Side-chain replacements in a minibinder against a streptococcal integrative and conjugative element protein

An exposed strand edge beside hydrophobic helices poses a twofold chemical problem: backbone groups need hydrogen-bond partners as they lose water, while nonpolar side chains need a complementary surface. The target, an integrative and conjugative element protein from Streptococcus, presents such a site, bordered by charges of both signs. All structures and binding outcomes described here are computed by a structure prediction model rather than measured.

Target sequence: MVRVYKSVRLAYEAKVWIDELIQNKERKIKELSQNNFLSTLEQTLLSNHYDELNGVSFNIVLKASIGSVIEESYRNTKDYSIDEWQKLRQEMEKDIKNVNPSLETSVTPRLYLDENVLNGLDEFRYHLMKEDGATRLPRLSYIIKLVVYSYWKTQQ

Starting binder, 67 residues: SLEEKRKSLQITLKIEAGDIDIELSALPASASLEALSRFAEQDYDSPKGAEIVQAIMDDVKELVKKI

Co-folded model of the target and the binder:
Amino acid sequence: MVRVYKSVRLAYEAKVWIDELIQNKERKIKELSQNNFLSTLEQTLLSNHYDELNGVSFNIVLKASIGSVIEESYRNTKDYSIDEWQKLRQEMEKDIKNVNPSLETSVTPRLYLDENVLNGLDEFRYHLMKEDGATRLPRLSYIIKLVVYSYWKTQQ
Amino acid sequence: SLEEKRKSLQITLKIEAGDIDIELSALPASASLEALSRFAEQDYDSPKGAEIVQAIMDDVKELVKKI
């Protein structure tokens, strides 16, 4: 798996939705920790690969990050039809007025993303432009916002 | 020190398994010269070690599917 750094300017409303998804992911991480998942993972690795891993110590951290939320959102929505994306885009534009009436820009994080996810998001920029008959390629930050909104909506 | 060398040999894998991200760090279990040498010979951070690294990643993904 190849991961790449990418800086992305995220709108305030995108950060709001991402933060809620981070909280959901943090809750799941807490549940896994309470169920001895980390212990089980370490024992499984040592049992399956003893000859290669004998004498190796592991430190295992479960994470919730802006990047992981974006990747999760993409993977759970990538197969939506263009008609579904058109509806979601319209709904998102309506809902932005309730979340960020001033339309302020929030943050510019440096993301560390799976290259396949980043390429998929870039491909979606072209598909969305083509189907909408737009004259300009939407920015990656807009695509990320739409993808995050779409997944966030399924988690309400 | 040997402990500093032990920590400098650490490799870190970022594994996406379902809806969670896992950061797995591996290092020698002790700071003895024997342990450090054995760990370095595995060469986990190179193409030579890529097969065991991939097998680790596959095992992590399979375990997460069960939850």

The binder's second strand and the following loop pair with the target backbone from Gly55 to Lys63, and its third helix lies against target Phe37, Leu41 and Leu45. Each trial alters the running best, initially this design, and is judged against it. Replacements carry forward only when a variant becomes the running best. Residues belong to the binder unless assigned to the target.

1. Replacing lysine 14 with glycine, aspartate 19 with alanine and leucine 24 with lysine makes binding far less likely, by the model, which cannot place the binder reliably. Lys14 formerly touches target Arg3, Asp19 pairs with target Lys28, and Leu24 rests against target Phe58 and Ile60. Burying a charge at position 24 is a plausible cause, though it is not isolated.

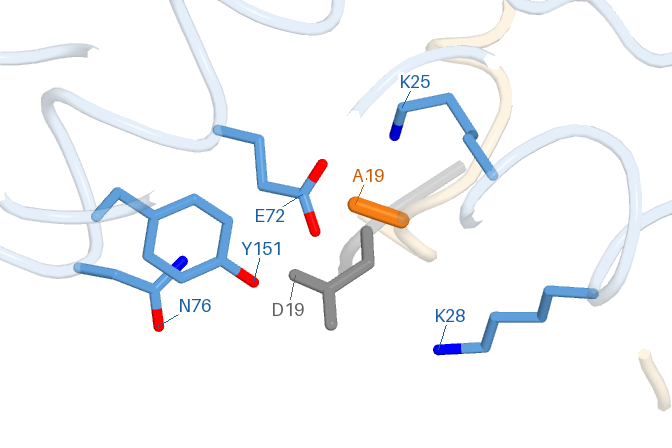
Aspartate 19 to alanine, overlaid on the earlier pose near target Lys25, Lys28 and Glu72, with the old side chain gray, the new orange and target residues blue. In every panel, a dashed line is a polar contact in that particular model; some don't hold up in repeat predictions, and the text doesn't count them.

2. With glutamine 42 to arginine and tyrosine 44 to methionine, the design is predicted to bind worse. Arg42 gains hydrogen bonds to the backbone of target Glu52 and Asn54, but Met44 loses the tyrosine's bond to target Glu52 and its contact with target Leu53. The loss apparently outweighs the gain.

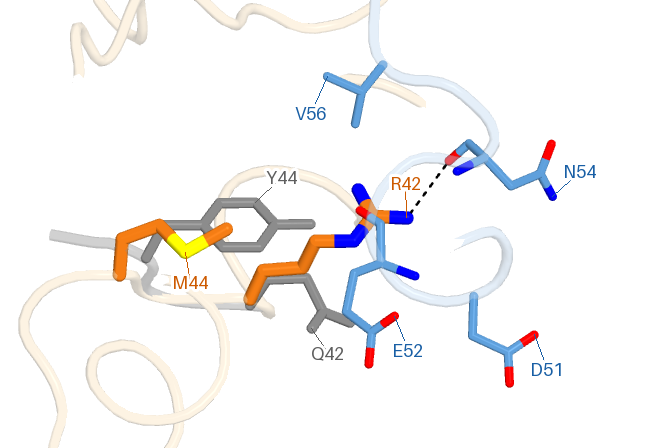
Glutamine 42 to arginine and tyrosine 44 to methionine near target Glu52 and Asn54, with the old binder overlaid on the new pose.

3. Alanine 29 to serine and isoleucine 56 to lysine give far worse predicted binding, with no dependable arrangement of the complex. Ala29 normally meets target Gly55, while Ile56 lies against target Leu45 and Leu53. Those leucines would poorly accommodate a charge, making Lys56 the likelier cause.

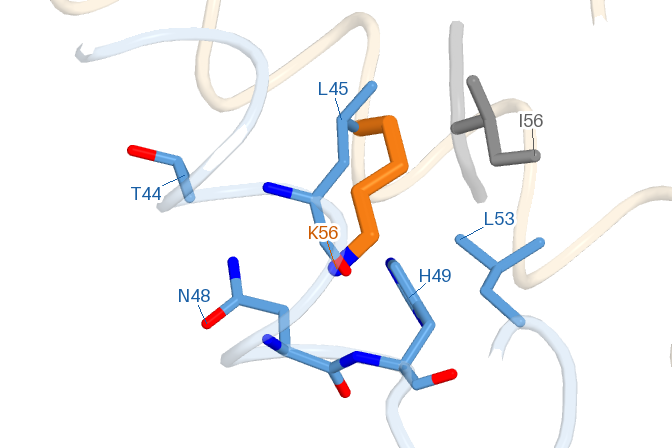
Isoleucine 56 to lysine, overlaid on the earlier pose near target Leu45, His49 and Leu53.

4. Aspartate 19 to leucine with serine 25 to lysine leaves the design far less likely to bind, by the model, and its placement uncertain. Leucine cannot keep the salt bridge to target Lys28 and may crowd the loop. Ser25 pairs with target Asn59 through its backbone, which lysine could in principle also do.

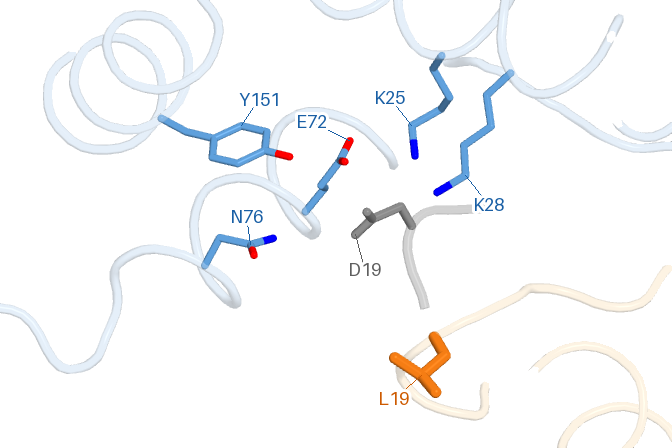
Aspartate 19 to leucine, overlaid on the earlier pose near target Lys25, Lys28 and Glu72.

5. Serine 25 to threonine leaves predicted binding essentially unchanged. The bond to target Asn59 persists, as expected of an interaction between backbones.

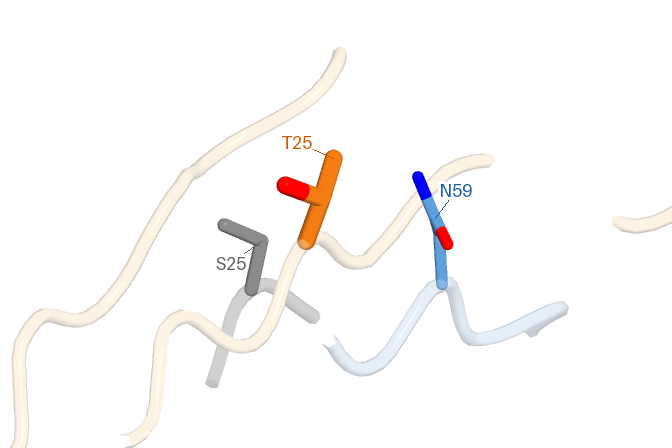
Serine 25 to threonine beside target Asn59.

6. Aspartate 19 to glycine is predicted to bind better and becomes the running best. The salt bridge to target Lys28 disappears, but so does a close approach to the like charge of target Glu72. The Gly19 backbone bonds to target Ser68, and Gly18 takes over the bond to target Lys25. Reduced repulsion and greater backbone freedom may both contribute.

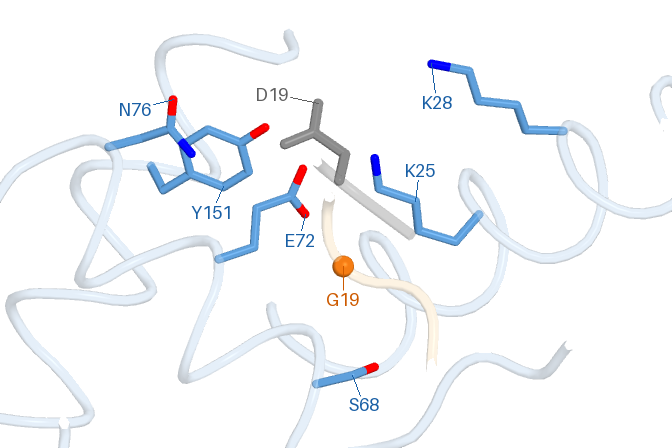
Aspartate 19 to glycine among target Lys25, Lys28, Ser68 and Glu72.

7. Serine 25 to arginine and leucine 27 to isoleucine make little difference to the prediction. They retain backbone pairing with target Asn59 and Ser57, respectively, and the added contact of Arg25 with target Val61 brings no evident benefit.

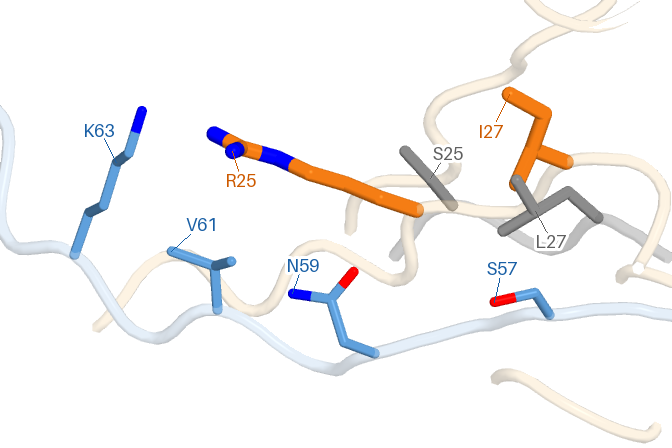
Serine 25 to arginine and leucine 27 to isoleucine along target Ser57, Asn59 and Val61.

8. After serine 25 to leucine and arginine 38 to asparagine, predicted binding is worse. Leu25 keeps its pairing with target Asn59, whereas Asn38 loses the arginine's hydrogen bond to the backbone of target Asn54. Since position 25 tolerates other side chains, the shorter reach at 38 is the more probable explanation.

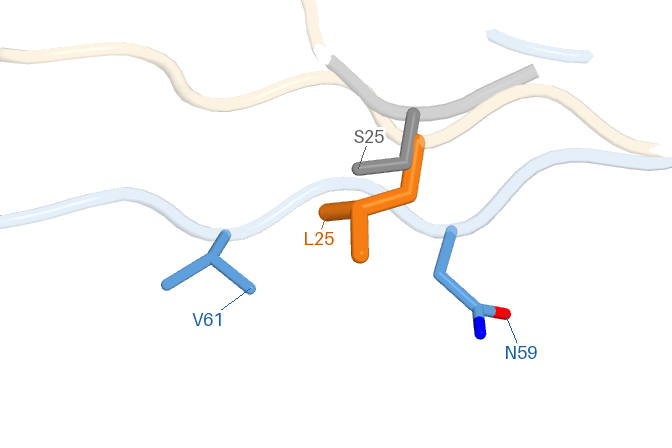
Serine 25 to leucine beside target Asn59 and Val61.

9. Glutamate 23 to phenylalanine and aspartate 43 to phenylalanine make binding more likely, by the model, and both enter the running best. Phe23 keeps the backbone bond to target Val61 and leans on target Lys63. Phe43 grazes target Glu52 and Val56, where aspartate has no stable contact. Removing an acid near target Glu52 may help, but the two effects are not separated.

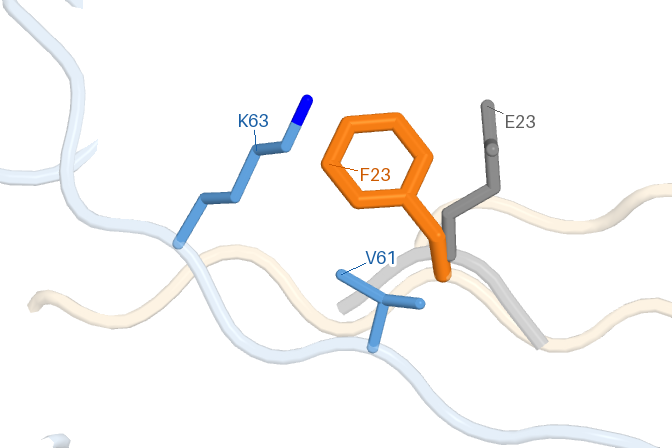
Glutamate 23 to phenylalanine beside target Val61 and Lys63.

10. Phenylalanine 43 to isoleucine is predicted to bind worse. The light contacts with target Glu52 and Val56 vanish, and Asp59 and Leu63 lose touch with target Leu45. Hydrophobicity alone thus seems insufficient, and the ring's size or shape may matter.

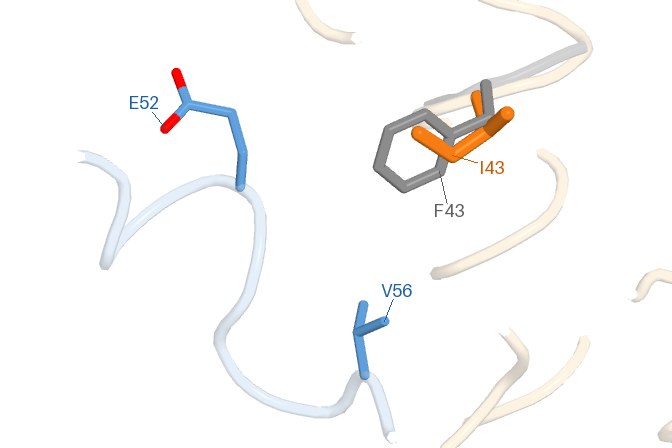
Phenylalanine 43 to isoleucine near target Glu52 and Val56.

11. Combining aspartate 21 to glutamate, isoleucine 22 to tyrosine and phenylalanine 43 to methionine gives far worse predicted binding. Glu21 keeps its bonds to target Lys63 and Ser65, Tyr22 still meets target Leu62, and Met43 loses the ring's light contacts. These modest changes do not explain so large a decline.

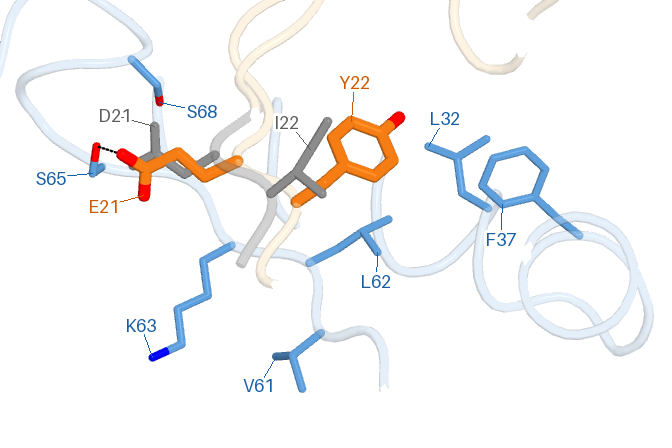
Aspartate 21 to glutamate and isoleucine 22 to tyrosine near target Leu62, Lys63 and Ser65.

12. With leucine 63 to methionine, the design is about as likely to bind, by the model. Both side chains cover target Leu41, Thr44 and Leu45, consistent with their similar size and nonpolar character.

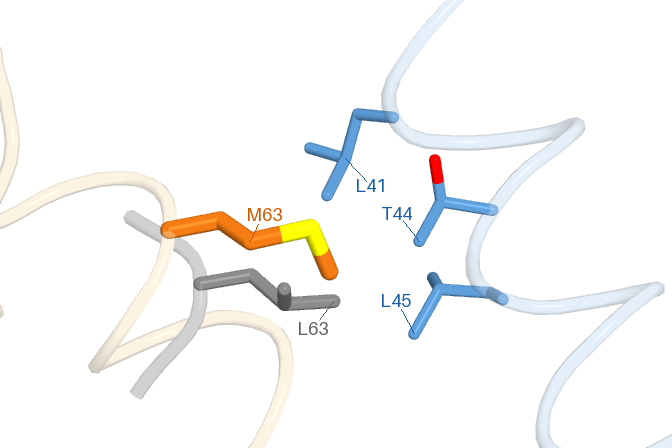
Leucine 63 to methionine against target Leu41, Thr44 and Leu45.

13. Isoleucine 15 to glutamate, phenylalanine 23 back to glutamate and glutamine 42 to lysine yield better predicted binding and a new running best. Position 15 remains peripheral, and Glu23 gives up the contact with target Lys63. Where glutamine bonds only to target Glu52, Lys42 reaches the backbone of target Asp51, Glu52 and Asn54. An ammonium group suits such clustered carbonyls, although its contribution is not isolated.

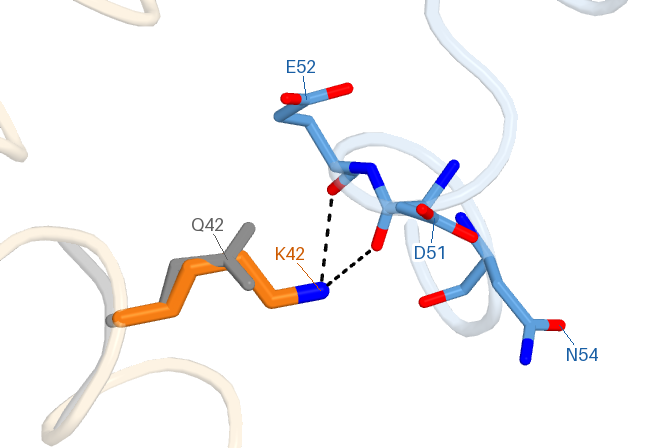
Glutamine 42 to lysine beside target Asp51, Glu52 and Asn54.

14. Glycine 18 to serine, aspartate 21 to glutamate and alanine 29 to isoleucine leave the prediction about level. Their hydrogen bonds to target Lys25, Lys63, Ser65 and Gly55 all survive, and Ile29 adds a contact with target Ser57. The tolerance of Glu21 here suggests that the decline in trial 11 arises at position 22 or 43.

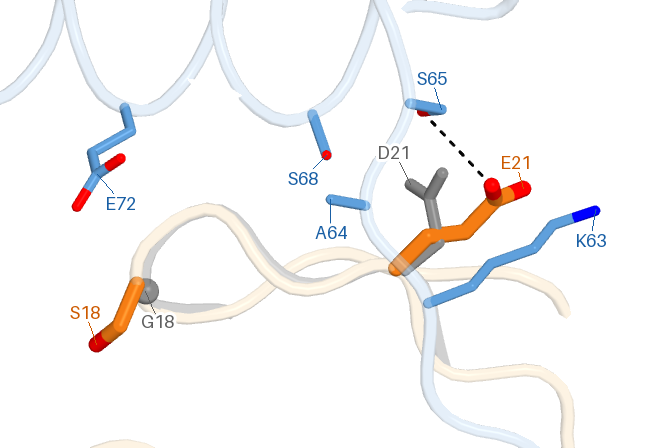
Aspartate 21 to glutamate and glycine 18 to serine near target Lys63, Ser65 and Glu72.

15. Glutamate 15 to aspartate, glycine 19 to glutamine and alanine 29 to threonine make binding far less likely, by the model. Asp15 and Thr29 hold no lasting contact, Gln19 shifts its backbone bond from target Ser68 to target Lys63, and Gly18 releases target Lys25. Both ends of the paired strand are disturbed, perhaps because position 19 favors glycine's flexibility.

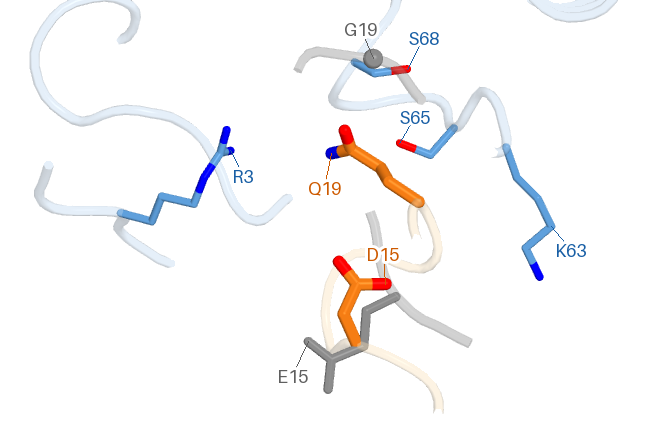
Glycine 19 to glutamine and glutamate 15 to aspartate near target Arg3, Lys63 and Ser68, with the old binder overlaid on the new pose.

16. A variant carrying arginine 6 to lysine and valine 64 to phenylalanine is predicted to bind far worse and finds no convincing position on the target. Arg6 only brushes target Ser57, whereas Val64 sits against target Leu62, where a ring may be too bulky.

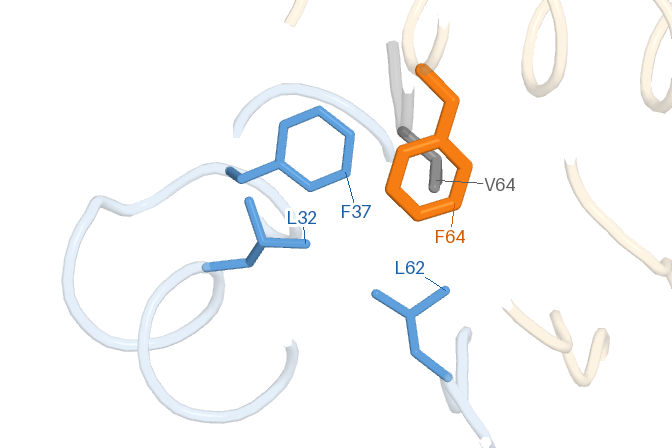
Valine 64 to phenylalanine near target Leu32, Phe37 and Leu62.

17. Glycine 18 to asparagine, alanine 26 to leucine and leucine 63 to methionine give better predicted binding and join the running best. Asn18 keeps the backbone bond to target Lys25, Leu26 firms up a marginal contact with target Val56, and Met63 extends from target Leu41 to target Phe37 and Thr44. Fuller nonpolar packing is a reasonable explanation, though Met63 alone is neutral in trial 12.

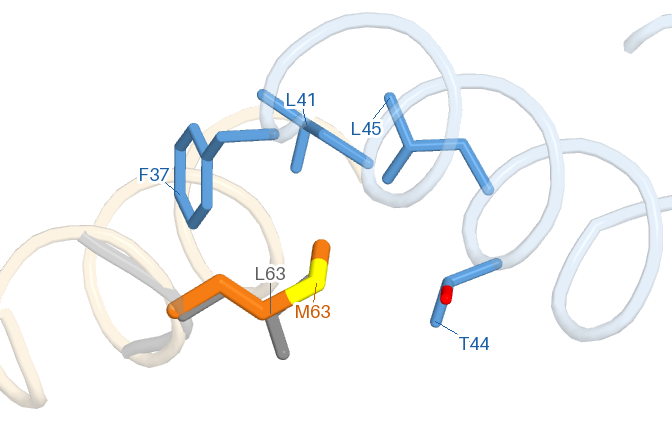
Leucine 63 to methionine against target Phe37, Leu41 and Thr44.

The design from trial 17 is the best overall. It is predicted to bind far better than the start, with a confidently modelled interface, and carries Glu15, Asn18, Gly19, Leu26, Lys42, Phe43 and Met63.

Final sequence: SLEEKRKSLQITLKEEANGIDIELSLLPASASLEALSRFAEKFYDSPKGAEIVQAIMDDVKEMVKKI

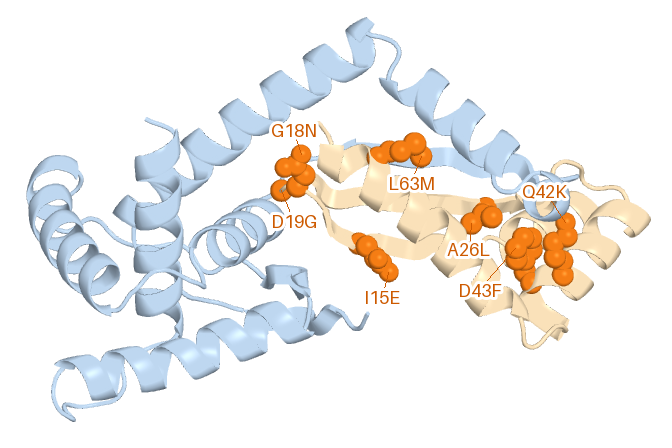
The final complex, with the target pale blue, the binder pale orange and side chains that differ from the start as orange spheres.

The predictions favor a binder that pairs its backbone with the target strand through positions 21, 23, 25, 27 and 29, where side chains have some latitude. They favor glycine at 19, and aliphatic or methionine side chains at 20, 22, 26, 56, 60, 63 and 67 to cover the target's nonpolar surface. Near target Asp51 to Val56, the preferred combination is lysine at 42 for the backbone carbonyls and phenylalanine at 43, with Arg38 and Tyr44 retained. Isoleucine at 43 is disfavored. On the less direct evidence of combined replacements, so are charges at 24 and 56, aromatic rings at 22 and 64, and alanine, leucine or glutamine at 19.